User: The target is thioredoxin from Neorickettsia: MDLITELKPTDRIALEDDQLSIVEFYLPTCKACNNFASTYEELAQENQEVKFYKMNVTSSKGESPSQTWKVRAVPTVAVFAGSVSPDNELARILGNKPKETIQRLLEEYKPS

The starting nanobody, numbered sequentially: EVQLVESGGGLVQAGGSLRLSCVASGIDLIDSSQAWYRQPPGNERDWVATIYKTRTKYADSVKGRFTVSRDNAKNTLYLQMNSLEPEDTATYYCWDYEEEIWGQGTLVTVSS

Folding the sequences together gives this model.
């Protein structure tokens, strides 16, 4: 639970260049996102060298987080090394995917 | 039907080059992450490279020699392999993270 940090859509996170992080983009009313939550928590526990975030992409007046972060479906996970910002996304996976699929992507981007 | 079809494999002398293709049908490759993997004879599949939009990541063993690219108009993923070594001998597969599918593979044999 404490391993996953909620981000505001306006947050930009500066981390060391070799720090791997992952962000789940979600909506509170999304059933697939709710079903994905246990998978994401397991990934966070098993990959504590990776920083895990989640971001609610609900639109508000004057703000469209899904447009800013290019999110077309939820849940979506995106991988970053160093800065967490819309311009620095390295890869993403759309949809509620098995833990093994997300783990495979994380392994590709972990420092050797 | 969603399908990935690899081609371009063959026999090549060490130091030579090959360009592999992976043609996708029934799925658009755009806005998804794709990867190349390879399976040396008698071994597990090893990650080679991943592409997301214009961002690429390579396994250390192929970095500087291999280049992954994508032609969105042709819905085709490419792997340019230069300075081939006998250790590059493998069946090469493309993988799509959204559909979680593999192609049938294309064999590359590098002779000394």
């Amino acid at each position: 639970m404490d391993l996953i940090t909620e981000l505001k859509p306006t947050d930009r996170i500066a981390l060391e260049d070799d720090q791997l992080s992952i962000v789940e983009f979600y909506l509170p009313t999304c059933k697939a996102c709710n079903n994905f939550a246990s998978t994401y928590e397991e990934l966070a526990q098993e990959n504590q060298e990776v920083k895990f975030y989640k971001m609610n992409v609900t639109s508000s007046k004057g703000e469209s987080p899904s447009q800013t972060w290019k999110v077309r479906a939820v849940p979506t996970v995106a991988v970053f090394a160093g800065s967490v910002s819309p311009d620095n996304e390295l890869a993403r996976i759309l949809g509620n995917k098995p833990k093994e699929t997300i783990q495979r992507l994380l392994e590709e981007y972990k420092p050797s | 039907e969603v399908q990935l079809v690899e081609s371009g494999g063959g026999l090549v002398q060490a130091g030579g080059s090959l360009r592999l293709s992976c043609v996708a049908s029934g799925i658009d490759l755009i806005d998804s992450s794709q990867a190349w993997y390879r399976q040396p004879p008698g071994n597990e599949r090893d990650w080679v490279a991943t592409i997301y939009k214009t961002r690429t990541k390579y396994a250390d063993s192929v970095k500087g020699r291999f280049t992954v690219s994508r032609d969105n108009a042709k819905n085709t993923l490419y792997l340019q392999m230069n300075s081939l070594e006998p250790e590059d001998t493998a069946t090469y597969y493309c993988w799509d993270y959204e559909e979680e599918i593999w192609g049938q593979g294309t064999l590359v044999t590098v002779s000394s």

Advisor: All structures and binding effects here are computed predictions, not experimental findings.

User: The first round changes the binder's Y to T at position 52 (CDR2) and E to D at position 100 (CDR3). Y52 lies along target residues 89–92, hydrogen bonding to E89 and R92; E100 touches target K97, P98 and T101. Is predicted binding gained or reduced?

Advisor: Sharply reduced, in the prediction. No reliable complex emerges. Both side chains shorten, so either may fall short of its partners.

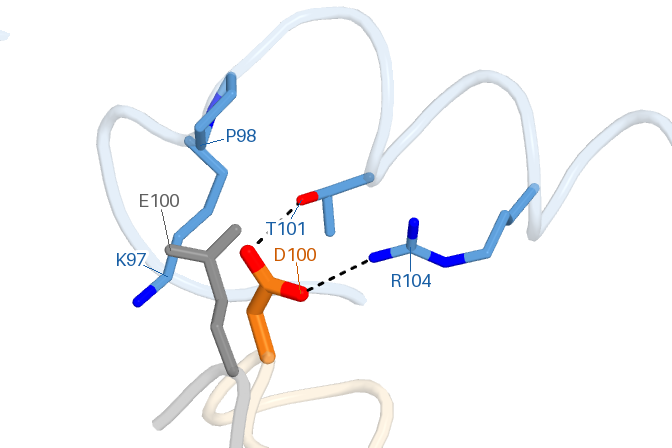
E to D at position 100 near target K97, P98, T101 and R104, with the old side chain gray, the new orange and the target blue. In every panel, a dashed line is a polar contact in that particular model; a bond that most other predictions lack is treated as absent in the text.

User: Take Y to N at position 52 and E to Q at position 98, whose backbone hydrogen bonds to target K97. Is the target predicted to get a stronger partner?

Advisor: No, a far weaker one is predicted, again without a dependable placement. Both rounds remove the ring at 52, making that a suspect.

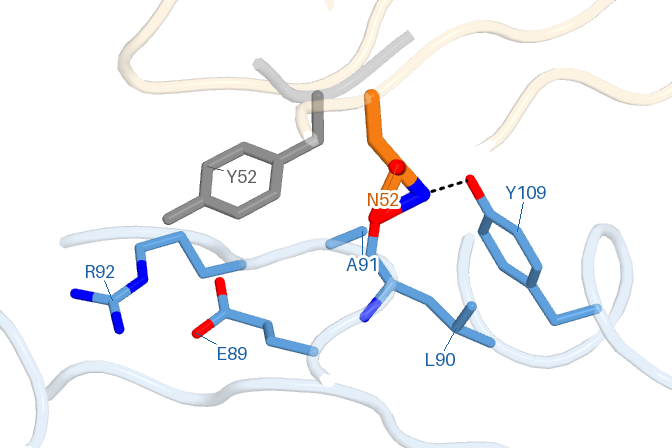
Y to N at position 52 near target residues 89–92 and Y109.

User: Is the target predicted to be bound less tightly after E to Q at both positions 98 and 99? E98 has that backbone bond, and E99 has no lasting contact.

Advisor: No, more tightly, the model says, so this becomes the parent sequence. Q98 keeps the bond, rests against target L94 and hydrogen bonds to its backbone; Q99 stays unengaged. Binder W95 gains contact with target R104, while S33 loses its bond to target R92 and E100 its packing against K97. A neutral amide can donate a hydrogen bond, unlike a carboxylate, which may explain the gain, though Q99 could contribute.

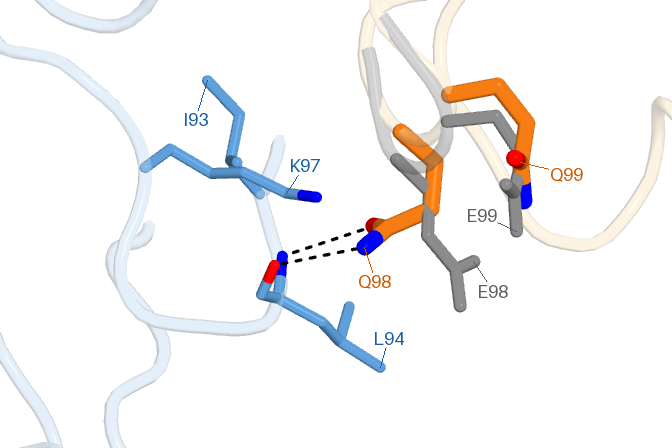
E to Q at positions 98 and 99 near target I93, L94 and K97.

User: What would you expect from S to T at position 33 (CDR1) and R to K at position 55 (CDR2)? S33 grazes target A91 and R92; R55 touches target L90 and bonds to D87's backbone.

Advisor: Expect much stronger binding; both changes join the parent sequence. T33 restores the bond to target R92's backbone, while K55 stays against L90 and bonds to E89's backbone instead. Threonine's branching may steady its hydroxyl, but either change could drive the gain.

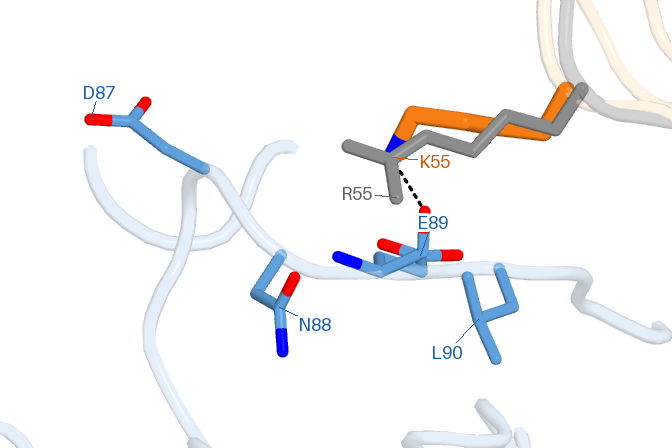
R to K at position 55 near target D87, N88, E89 and L90.

User: Is modelled binding gained or reduced with D to Y at position 31 and K to L at position 53? They only brush target R72 and K70, respectively.

Advisor: Neither; predicted binding is about unchanged, and the parent sequence stays. Y31 still just skims R72, and L53 has no persistent contact, suggesting both are peripheral.

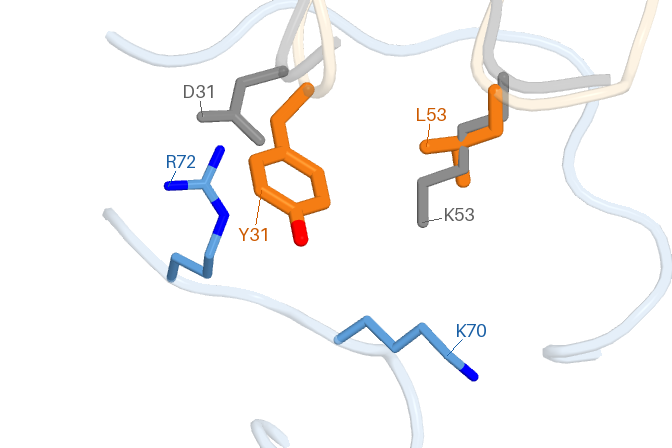
D to Y at position 31 and K to L at position 53 near target K70 and R72.

User: Are T to H at position 50 and K to Y at position 53 expected to make a stronger partner? T50 hydrogen bonds to target E108 and touches Y109; K53 grazes K70.

Advisor: No, a much weaker one, by prediction. The complex cannot be modelled reliably. Histidine may crowd the space that suits threonine, though Y53 could share the blame.

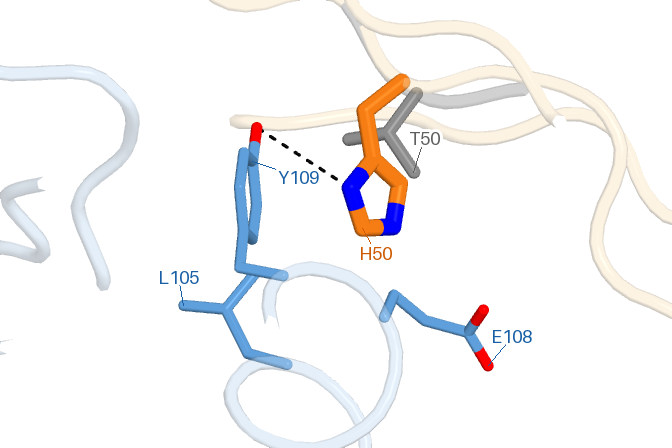
T to H at position 50 near target L105, E108 and Y109.

User: Is the target expected to be bound less tightly after Q to L at position 34 and K to L at position 53? Q34 has no stable target contact, and K53 just reaches K70.

Advisor: No, more tightly in the model, and both changes enter the parent sequence. Neither leucine steadily touches the target, so contacts don't explain it. Position 34 usually faces a nanobody's core, where leucine might stabilize CDR1. L53 brought no gain alongside Y31, which hints at L34 without isolating it.

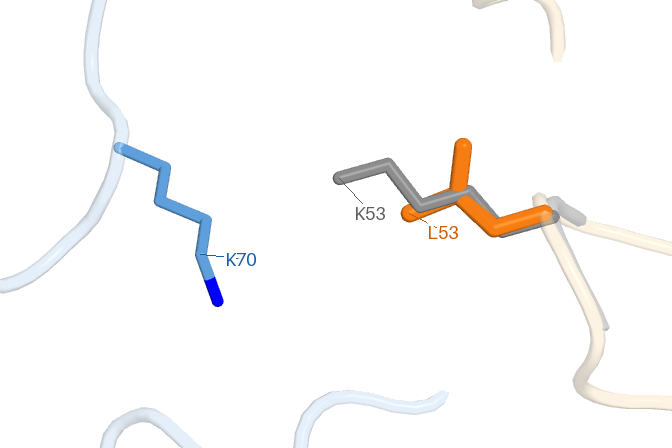
K to L at position 53 near target K70.

User: What would you expect from Y to T at position 52 and Y to R at position 97? Y52 covers target residues 89–92. Y97 sits among target I93, T101, R104, L105 and E108, hydrogen bonding to the last three.

Advisor: Expect far weaker binding. The binder shifts, and T52 touches only target L90. R97 forms a salt bridge with target E108 and bonds to Y109, but binder Y37 and W47 lose their hold on the helix carrying E108. The new contacts apparently cannot replace two well-seated rings.

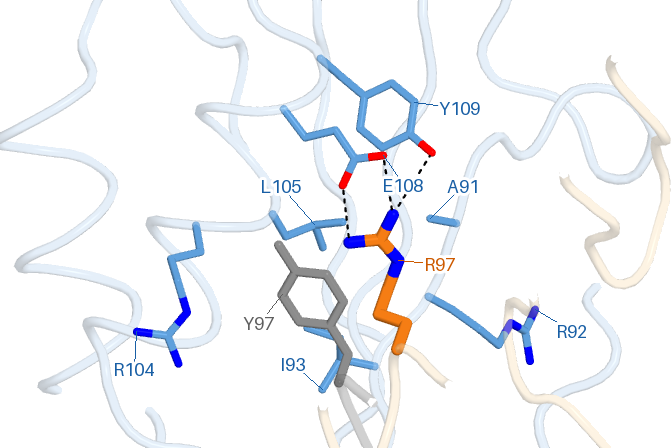
Y to R at position 97 near target residues 91–93, R104, L105, E108 and Y109.

User: Is computed binding gained or reduced with Y to F at position 52 and K to N at position 57? Y52 hydrogen bonds to target R92; K57 touches target Y109 and bonds to the backbones of E108 and Y109.

Advisor: Reduced, according to the prediction. F52 keeps the packing but lacks the hydroxyl that bonds to R92, and the shorter N57 loses the bond to Y109. Either loss might matter.

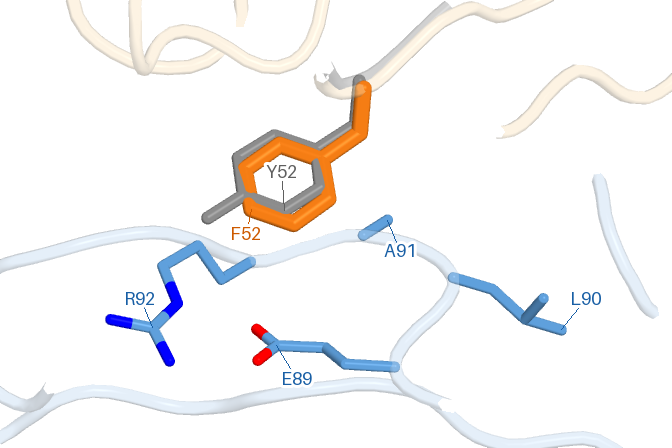
Y to F at position 52 near target E89, L90, A91 and R92.

User: Are Y to W at position 52 and Y to H at position 97 predicted to make a stronger partner? These are the rings against the target's R92 strand and E108 helix.

Advisor: No, a roughly equivalent one is predicted, so the parent sequence stands. W52 keeps the packing without the R92 bond. H97 retains most packing and the E108 bond, but loses target T101 and the backbone bonds; binder Y37 adds packing against E108. Aromatic shape seems important at both sites, and tryptophan's larger face may offset its missing bond.

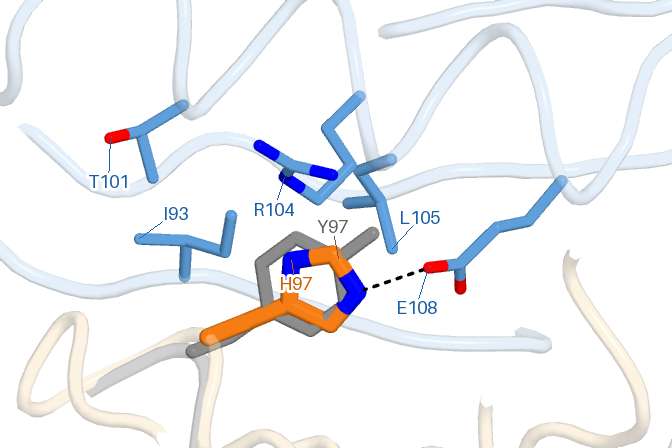
Y to H at position 97 near target I93, T101, R104, L105 and E108.

User: Is the target predicted to be bound less tightly after T to D at position 33 and K to H at position 55? They bond to the backbones of target R92 and E89, respectively.

Advisor: Yes, much less tightly in the prediction, with no trustworthy complex. Aspartate lacks threonine's hydroxyl and histidine lacks lysine's reach, so either backbone bond may fail.

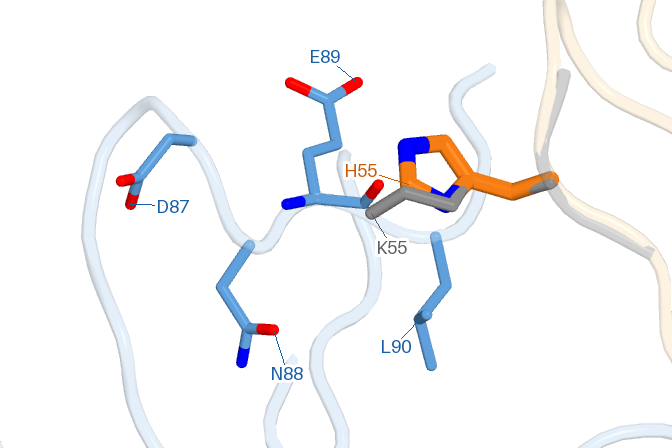
K to H at position 55, overlaid on the parent sequence's pose, near target residues 87–90.

User: What would you expect from D to I at position 28 and L to N at position 34? Neither CDR1 residue steadily touches the target.

Advisor: Expect much weaker binding. Neither replacement engages the target, though binder E100 loses a salt bridge with target K97. The effect looks indirect, perhaps from a polar residue in the core or a reshaped CDR1.

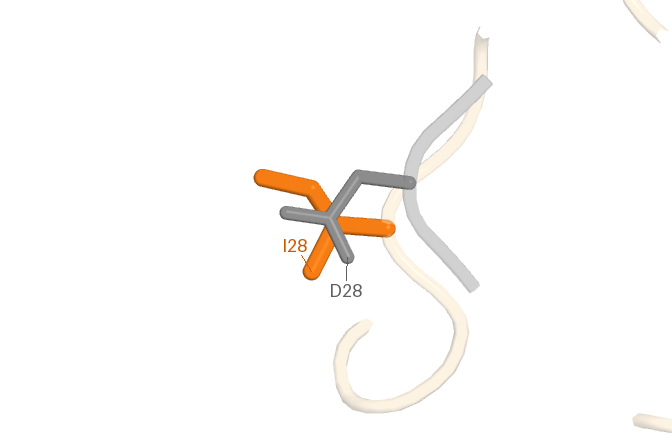
D to I at position 28, with no target residue close enough to draw.

User: Is predicted binding gained or reduced with T to R at position 33 and Y to L at position 52? Both hydrogen bond to target R92, and Y52 lines its strand.

Advisor: Greatly reduced, as modelled, with no credible binding position. Arginine may bring unwelcome bulk and charge beside target R92, and leucine lacks a flat ring.

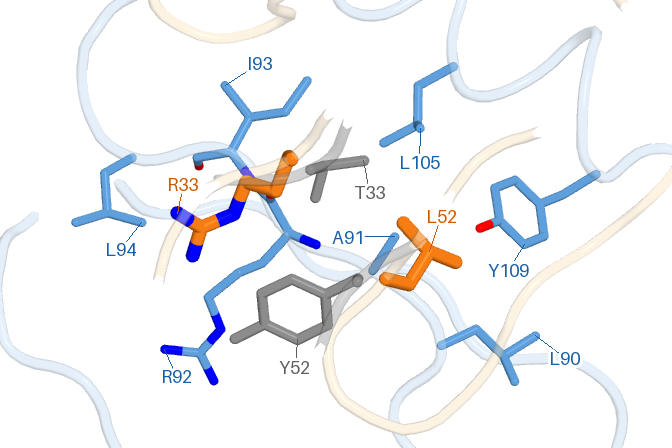
T to R at position 33 and Y to L at position 52, overlaid on the parent sequence's pose, near target residues 90–94, L105 and Y109.

User: Are A to W at position 35 and E to I at position 100 expected to make a stronger partner? A35 grazes target E108. E100 forms a salt bridge with target K97, bonds to T101 and touches P98.

Advisor: No, a far weaker one is predicted, and its placement is uncertain. Tryptophan may not fit, and isoleucine can make neither polar interaction.

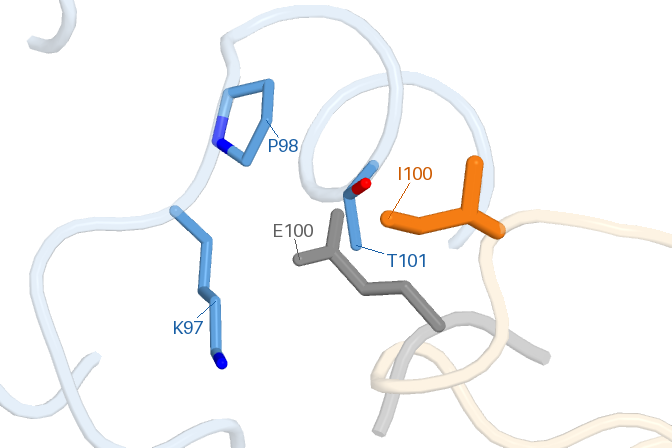
E to I at position 100, overlaid on the parent sequence's pose, near target K97, P98 and T101.

User: Is the target expected to be bound less tightly after A to Y at position 35 and E to N at position 100, starting from those same contacts?

Advisor: Yes, far less tightly by prediction, again without a reliable complex. Asparagine is polar but short and uncharged. Its effect cannot be separated from possible crowding by Y35.

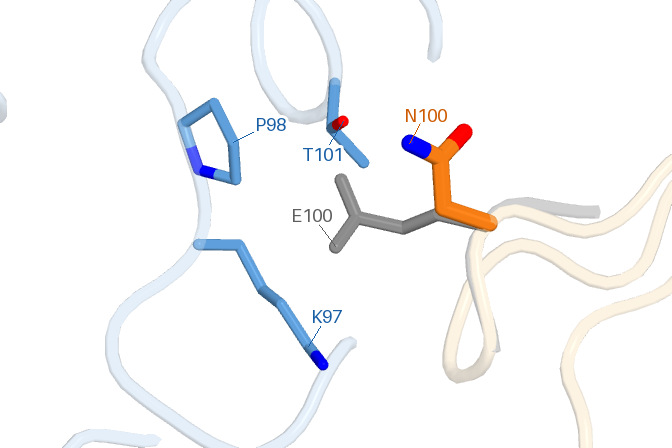
E to N at position 100, overlaid on the parent sequence's pose, near target K97, P98 and T101.

User: What would you expect from Y to F at position 52 and Q to E at position 98? Y52 bonds to target R92, and Q98 to the backbones of L94 and K97.

Advisor: Expect weaker binding. F52 again loses its hydrogen bond. E98 trades the L94 bond for a salt bridge with target R72, while binder W95, Y97 and W102 lose interactions with target R104. The new charge pair seemingly cannot cover these losses.

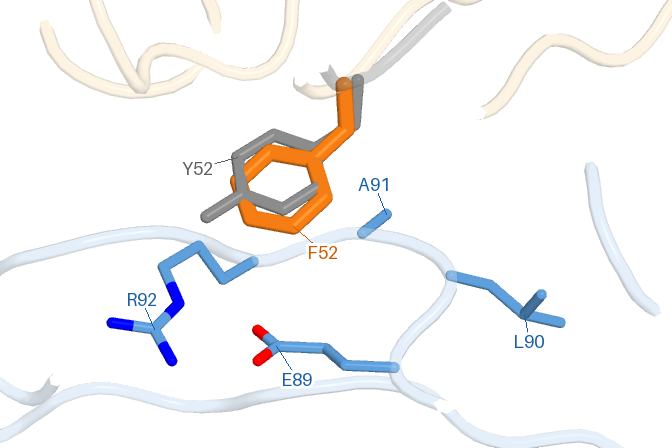
Y to F at position 52 near target E89, L90, A91 and R92.

User: Which design is best overall?

Advisor: The parent sequence carrying T33, L34, L53, K55, Q98 and Q99, predicted to bind far better than the start: EVQLVESGGGLVQAGGSLRLSCVASGIDLIDSTLAWYRQPPGNERDWVATIYLTKTKYADSVKGRFTVSRDNAKNTLYLQMNSLEPEDTATYYCWDYQQEIWGQGTLVTVSS

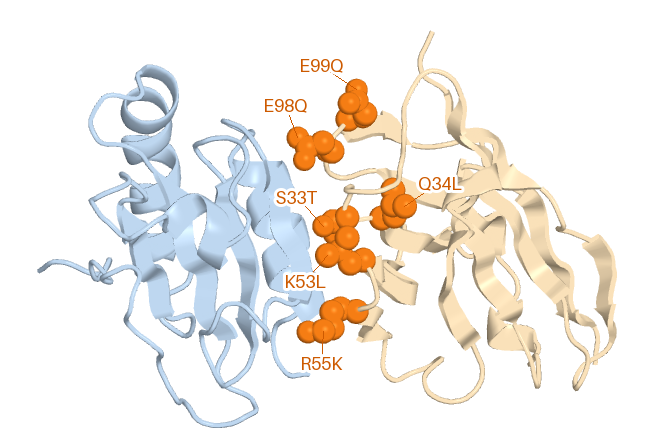
The final complex, target pale blue and binder pale orange, with changed side chains as orange spheres.

User: What does this target want from a binder?

Advisor: The predictions favor aromatic rings at binder position 52, along target residues 89–92, and at 97, between target I93 and the E108 helix. Tyrosine suits both, and W52 with H97 is tolerated. Binder Y37, W47, T50, W95 and W102 also hold that helix.

Around these, they favor hydrogen bonds to the target's backbone from T33, K55, K57 and Q98, a long acidic side chain at 100 facing target K97, and a hydrophobic residue at 34. They argue against losing the rings, adding bulk at 35 or 50, placing charge at 33, and giving up existing contacts for a new salt bridge. Since every round pairs two changes, these preferences for single positions remain inferences.